Biochemist: What is the starting design, and how does it sit on its target, a Streptomyces protein containing a colicin D immunity protein domain?

The target sequence is: MNPRESLLKLIDVFLSGQDRSMQIVSQIEAVTIDYFLDSDVYEILSESVSLYRPGEGLPYMDEEEMAESLEEARRALVDDTGGSE

The starting nanobody is: AVQLQASGGGFVQPGGSLRLSCAASGFTNNRFPMGWFRQAPGKEREFVSYIRWYKGRTYYEDSVKGRFTISRDNSKNTVYLQMNSLRAEDTATYYCAAQPIMGEDGSRYRYWGQGTQVTVSS

Predicted structure:
């Protein structure tokens, strides 16, 4: 399975609302570490996945902020593969 | 060795200002959030402010919003807390914190500097 496709699927599980638990974010973290360490995706997600604890308040992130980060990562994944003019 | 060096504390009158600095050294990179917590005598350590490395988004505890401003100089690996309109209840030991995670060791450890004392009194 293509790691980019796997990461996109996991992101979409979160964004659709199907699963917004820390477990799906942990899977996203694992794929990002294993395959995307030197990418914009890692730069976008590294802090947000470390701060994601929904319902616990500051300094932790909730679902809305995590979704913003994942939307940004998804755009970076898509733009890097097909964003040429 | 990892170090967080906080400075800039002092004695100030109500309504005054102070600027705290925290320099980070010994980390493999600087791509992590940094910020400040404080602890007044007889109280638990509480969150004050955090700044992300990514795009510099800032977060504040409600009681300091509009009075404190956090900023970051990535070229110096240094975080600043500008504290304006200081009040007696801001008196505390202020601790710099860093949370480097993801990709390194998978840990979510928060690293702490030594505290710097802020005393607001007439």
């Amino acid at each position: 399975m293509n790691p980019r496709e796997s990461l996109l699927k996991l992101i979409d599980v979160f964004l659709s609302g199907q699963d917004r638990s820390m477990q799906i974010v942990s899977q996203i973290e694992a794929v990002t570490i294993d395959y995307f360490l030197d990418s914009d995706v890692y730069e976008i997600l590294s802090e947000s996945v470390s701060l994601y604890r929904p319902g616990e308040g500051l300094p932790y992130m909730d679902e809305e902020e995590m979704a913003e980060s994942l939307e940004e990562a998804r755009r970076a994944l898509v733009d890097d593969t097909g964003g040429s003019e | 060795a990892v170090q967080l060096q906080a400075s800039g504390g002092g004695f100030v009158q109500p309504g005054g200002s102070l600027r705290l600095s925290c320099a980070a050294s010994g980390f493999t990179n600087n791509r992590f959030p940094m910020g400040w917590f404080r602890q007044a005598p007889g109280k638990e350590r509480e969150f004050v402010s955090y700044i992300r490395w990514y795009k510099g988004r800032t977060y504040y505890e409600d009681s300091v919003k509009g009075r404190f401003t956090i900023s970051r100089d990535n070229s110096k690996n240094t975080v600043y807390l500008q504290m304006n309109s200081l009040r007696a209840e801001d008196t505390a030991t202020y601790y710099c914190a860093a949370q480097p995670i993801m990709g390194e060791d998978g840990s979510r450890y928060r690293y702490w500097g030594q505290g710097t004392q802020v005393t607001v009194s007439s």

Structural biologist: All structures and binding outcomes here are computed predictions, not measurements. Numbering is sequential along each chain, with no antibody scheme.

The binder covers an acidic, largely helical surface. Its CDR1 loop pairs Arg31 with target Glu43, while CDR2 sets Arg52 against target Glu47 and Tyr54 against target Glu43, Ile44 and Glu72. In CDR3, Met102 lies in a patch around target Tyr42. Framework residues Phe37 and Phe47 meet a target loop at Pro59.

Biochemist: What verdict would you give M102P?

Structural biologist: Favourable; predicted binding goes up, and this becomes the parent sequence. Methionine's packing, which includes target Ile33, Tyr42 and Val49, gives way to proline against target Arg53. The pose shifts, bringing binder Pro100 onto target Leu51. Proline may help by restraining CDR3.

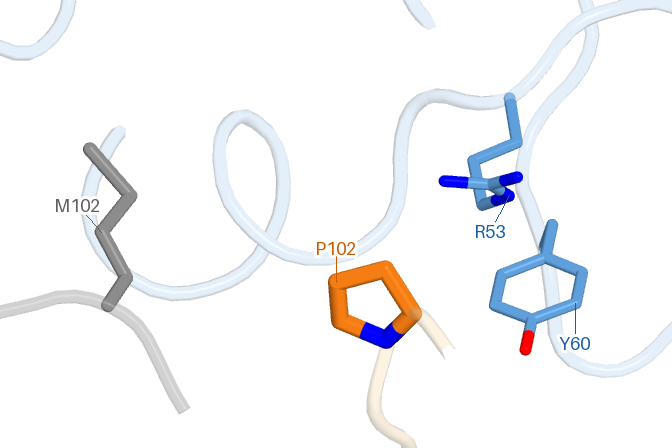
M102P near target Arg53 and Tyr60, with the old binder overlaid on the new pose, the old side chain gray, the new orange and target residues blue. Each close-up shows one of several predicted models, with close polar atoms joined by dashes; the text counts only contacts that most of the models share.

Biochemist: Rate R52V, Y54I and Y109V as a modification.

Structural biologist: Very harmful, most likely; no reliable pose emerges. In the parent sequence, Arg52 pairs with target Glu65, Tyr54 hydrogen-bonds to target Glu72, and CDR3's Tyr109 rests on target Pro59. This round cannot separate their contributions.

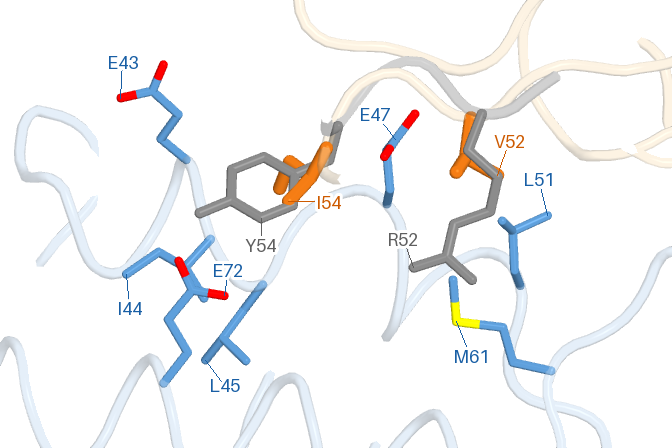
Y54I and R52V near target Glu43, Ile44, Glu47, Met61 and Glu72.

Biochemist: Are Y50F, Q99F and I101V together positive, negative or null for affinity?

Structural biologist: Positive, the predictions say, and all are carried forward. In a shifted pose, CDR2's Phe50 loses tyrosine's hydrogen bond to the target Pro59 backbone but packs against target Leu51 and Pro59. In CDR3, previously unengaged position 99 also reaches that proline, while position 101 trades a backbone bond to target Tyr60 for packing against target Ser46 and Glu47. Better nonpolar fit may explain the joint gain.

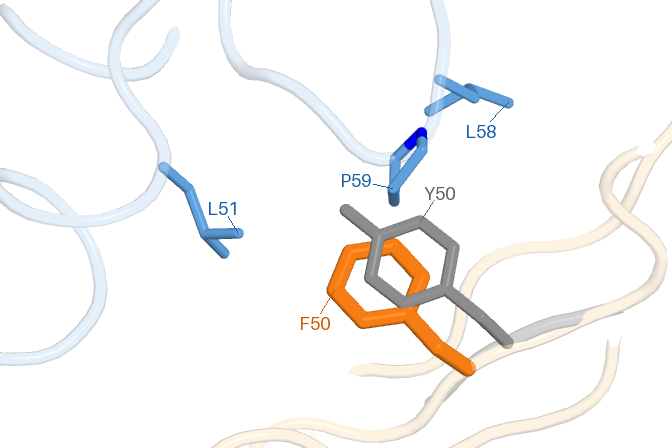
Y50F beside target Leu51, Leu58 and Pro59.

Biochemist: State whether R52L with G106E is favourable or unfavourable.

Structural biologist: Favourable in the model, giving a new parent sequence. Leu52 still lies against target Glu47, without arginine's salt bridge, and CDR3 position 106 makes no lasting contact either way. That bridge seems dispensable, though the contacts do not explain the gain.

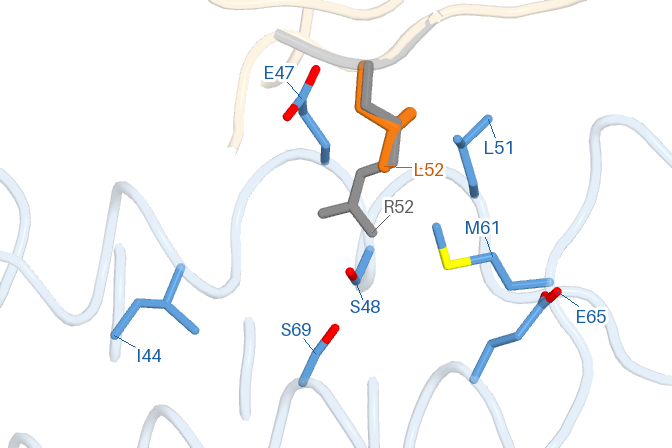
R52L among target Ile44, Glu47, Leu51 and Met61.

Biochemist: Is F32R with P102W predicted to improve on the parent sequence?

Structural biologist: No, a large step backward. CDR1 position 32 still only grazes target Glu47. Trp102 fills methionine's former patch, but the backbone bond that Pro102 now makes to target Tyr42 disappears, as does binder Val101's packing. The bulky ring may dislodge its neighbour.

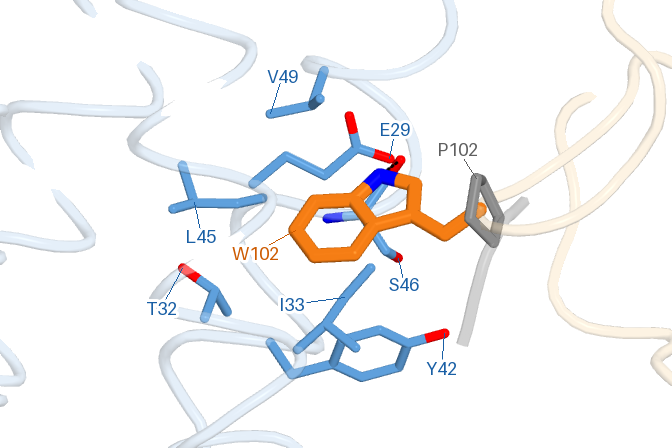
P102W against target Glu29, Ile33, Tyr42 and Val49.

Biochemist: Is it correct that F50Y, L52R and V101I together outperform the parent sequence?

Structural biologist: No, they are predicted to underperform badly. These reversions restore the hydrogen bond to target Pro59 and the salt bridge to target Glu47, but binder Ile101 loses its hold, and binder Arg108 parts from target Glu29. The regained polar bonds apparently cannot offset a loosened CDR3.

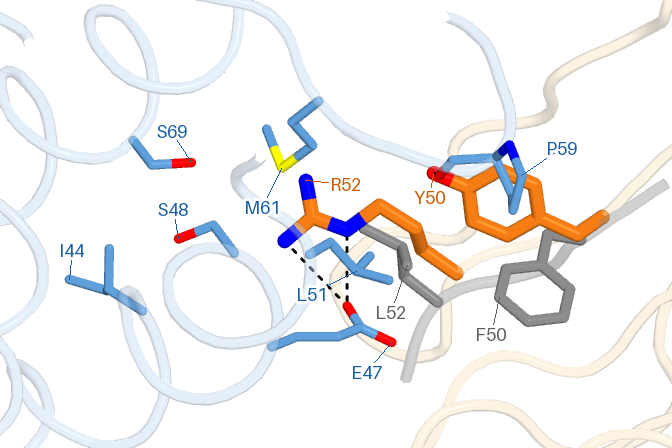
L52R and F50Y near target Glu47, Leu51 and Pro59.

Biochemist: What is your verdict on Y109E?

Structural biologist: Neutral; predicted binding is flat, so the parent sequence stays. Neither side chain steadily touches the target, which probably explains the tolerance.

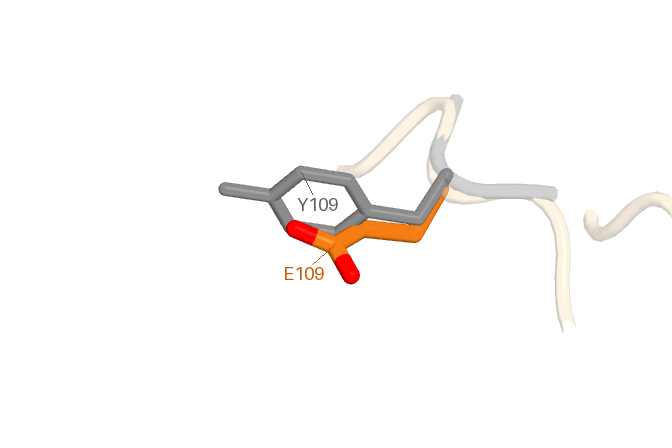
Y109E, with no target residue close enough to draw.

Biochemist: Rate Y54R as a modification.

Structural biologist: Harmful, most likely. Arginine forms a salt bridge with target Glu72 and still touches target Ile44, but loses tyrosine's packing against target Glu43 and Glu72. A broad ring seems to suit this site better than a complementary charge.

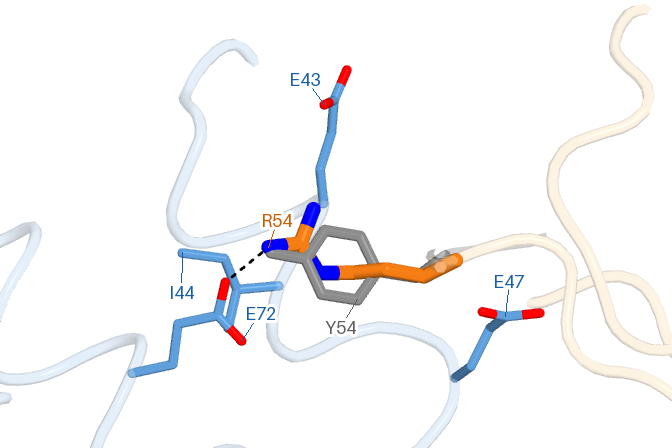
Y54R beside target Glu43, Ile44, Glu47 and Glu72.

Biochemist: Rate Y54F, K55E and R110M as positive, negative or null.

Structural biologist: Strongly negative, by prediction. Phe54 keeps the packing but cannot hydrogen-bond to target Glu72, and binder position 55 swaps a salt bridge with that glutamate for likely repulsion. In CDR3, Met110 loses arginine's hydrogen bond and packing with target Tyr60. Any of these could contribute.

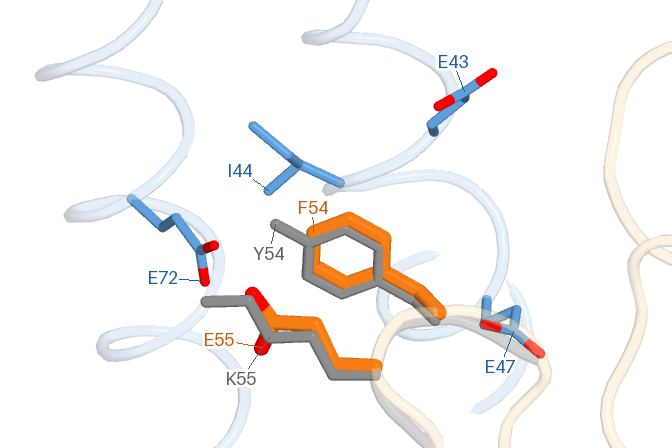
Y54F and K55E near target Glu43, Ile44, Glu47 and Glu72.

Biochemist: Is V101I alone favourable or unfavourable?

Structural biologist: Very unfavourable in the model. Isoleucine keeps target Ser46 and Glu47 but exchanges target Ser50 for Tyr42. That modest change hardly explains the drop, though the helix may leave little room for an extra carbon.

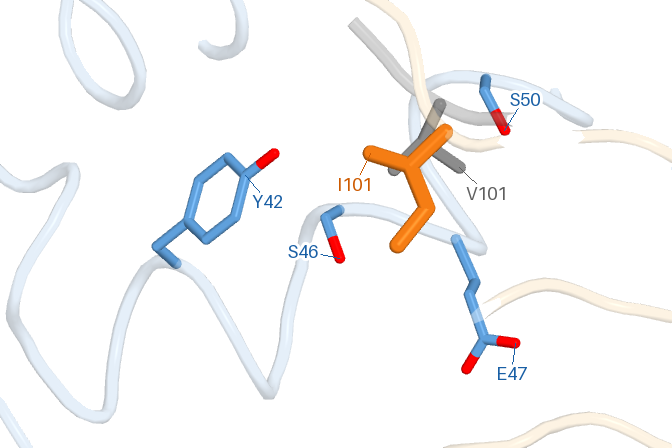
V101I against target Tyr42, Ser46, Glu47 and Ser50.

Biochemist: Is Y54I alone predicted to be an improvement?

Structural biologist: No, a long step backward, with no trustworthy pose. A short, branched side chain presumably cannot span target Glu43, Ile44 and Glu72 as tyrosine does, and it offers no hydroxyl.

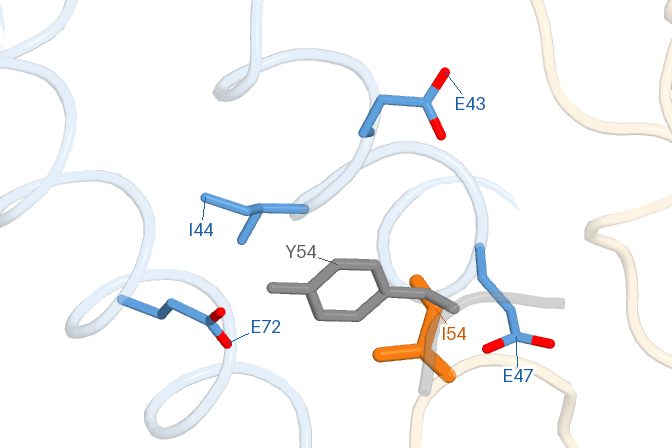
Y54I near target Glu43, Ile44, Glu47 and Glu72.

Biochemist: Does R31V with L52R outperform the parent sequence?

Structural biologist: No, its computed performance is far poorer. Val31 forfeits the salt bridge to target Glu43. Arg52 gains one to target Glu65, but binder Val101 leaves target Glu47 and Ser50. Either mutation could be responsible.

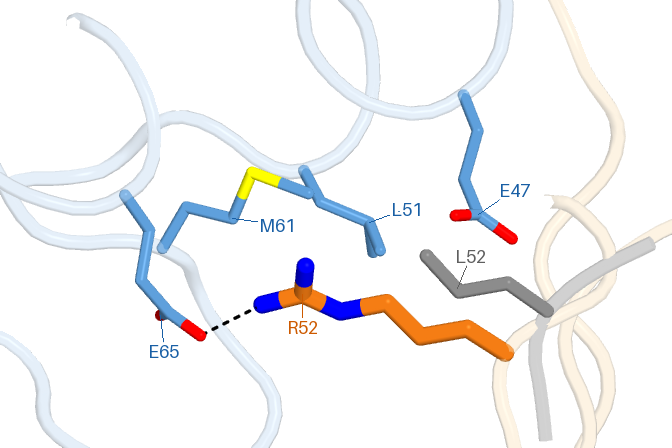
L52R among target Glu47, Leu51, Met61 and Glu65.

Biochemist: What verdict would you give F32Y?

Structural biologist: Neutral; modelled binding is level, and it is not kept. Both rings merely brush target Glu47, so the hydroxyl seems to add nothing.

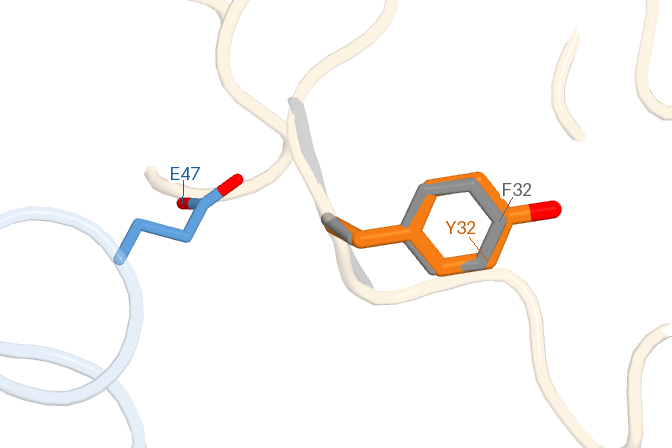
F32Y beside target Glu47.

Biochemist: How do you rate P33N, L52I and Y54V?

Structural biologist: Severely harmful, most likely, and the binder cannot be placed with confidence. The mutations replace Pro33 and Leu52, both resting on target Glu47, along with the Tyr54 ring. Given Y54I, losing that ring may be enough.

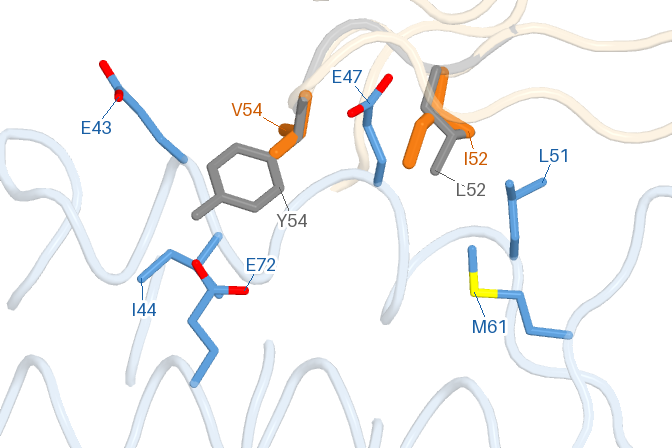
Y54V and L52I overlaid on the earlier pose, near target Ile44, Glu47 and Glu72.

Biochemist: Is P102M with R108G positive, negative or null?

Structural biologist: Null, most likely, so neither is kept. Met102 refills the patch around target Tyr42 and adds a backbone bond to target Ser46, while Gly108 loses the salt bridge to target Glu29. Gain and loss may cancel.

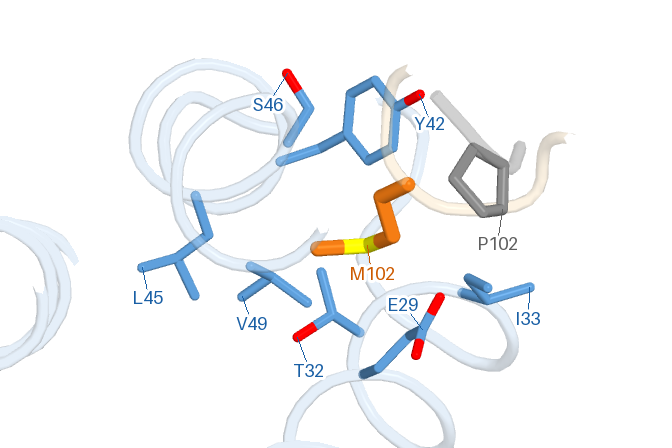
P102M against target Glu29, Tyr42, Ser46 and Val49.

Biochemist: State whether F50Y, Y54R and P102M together are favourable or unfavourable.

Structural biologist: Neither; the prediction looks neutral, and the parent sequence stands. Tyr50 regains its bond to target Pro59, and Met102 its packing around target Tyr42. These may offset Arg54's reduced packing, so methionine could be useful in this setting.

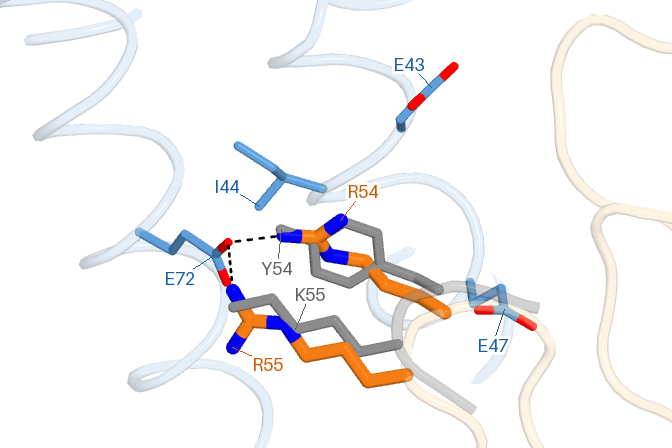
Y54R and K55R near target Glu43, Ile44, Glu47 and Glu72.

Biochemist: Just before that combination comes a round with Y54R, K55R and R110Q. Is it predicted to improve on the same parent sequence?

Structural biologist: No, a step backward. Arg54 and Arg55 both pair with target Glu72, but tyrosine's broad packing is gone, and Gln110 only skims target Tyr60, where arginine packs and hydrogen-bonds. Extra charge pairing apparently does not compensate.

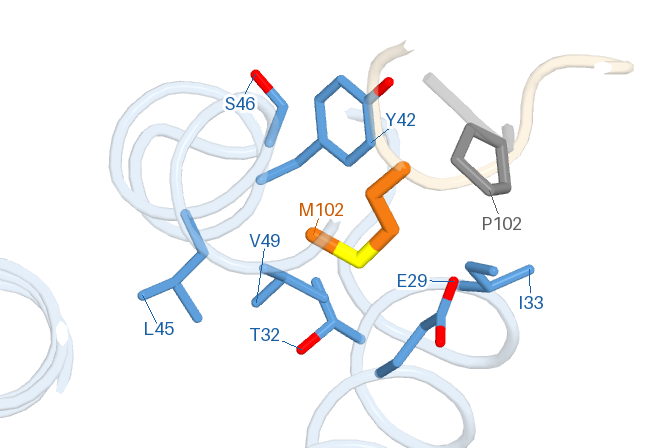
P102M, from the combination with F50Y and Y54R, against target Ile33, Tyr42, Ser46 and Val49.

Biochemist: Is it correct that F32P with R108G outperforms the parent sequence?

Structural biologist: No, it is predicted to fall far behind. Pro32 loses a glancing contact with target Glu47, and Gly108 gives up the bridge to target Glu29. Proline may distort CDR1, or the missing bridge may matter more without binder Met102.

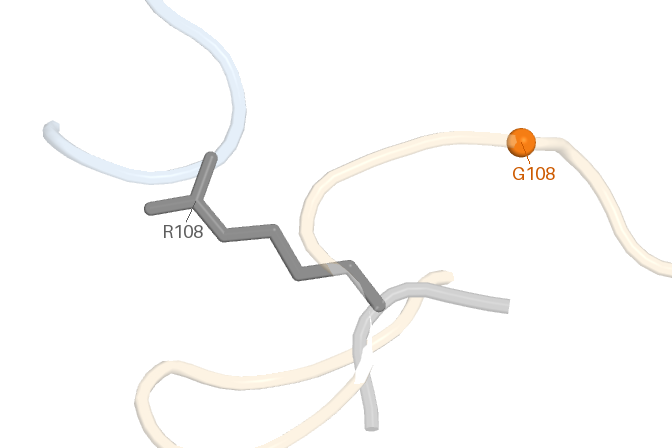
R108G, with the old binder overlaid on the new pose and no target residue close enough to draw.

Biochemist: Which design is best overall?

Structural biologist: The one carrying Y50F, R52L, Q99F, I101V, M102P and G106E. It is predicted to bind far better than the start, with a confidently modelled interface.

Its sequence is: AVQLQASGGGFVQPGGSLRLSCAASGFTNNRFPMGWFRQAPGKEREFVSFILWYKGRTYYEDSVKGRFTISRDNSKNTVYLQMNSLRAEDTATYYCAAFPVPGEDESRYRYWGQGTQVTVSS

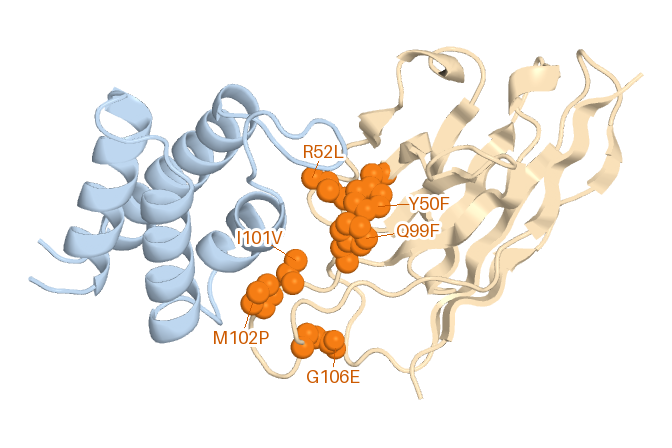
The final complex, with the target pale blue, the binder pale orange and side chains that differ from the start as orange spheres.

Biochemist: What does this target want from a binder?

Structural biologist: The predictions favour tyrosine at binder position 54, spanning target Glu43, Ile44 and Glu72, and a compact valine at 101 against target Ser46, Glu47 and Ser50. The best design surrounds target Pro59 with binder Phe37, Phe47 and Phe50, and lays Leu52 on target Glu47. Its positive Arg31, Lys55 and Arg108 meet target Glu43, Glu72 and Glu29 respectively, while its Arg110 holds target Tyr60, though none is varied alone.

On the binder, the predictions discourage isoleucine at 54 or 101 and arginine alone at 54. Less certainly, since these come in combinations, they discourage glutamate at 55, tryptophan at 102 and restoring arginine at 52. Acidic as this target is, close fit appears to matter more than extra salt bridges.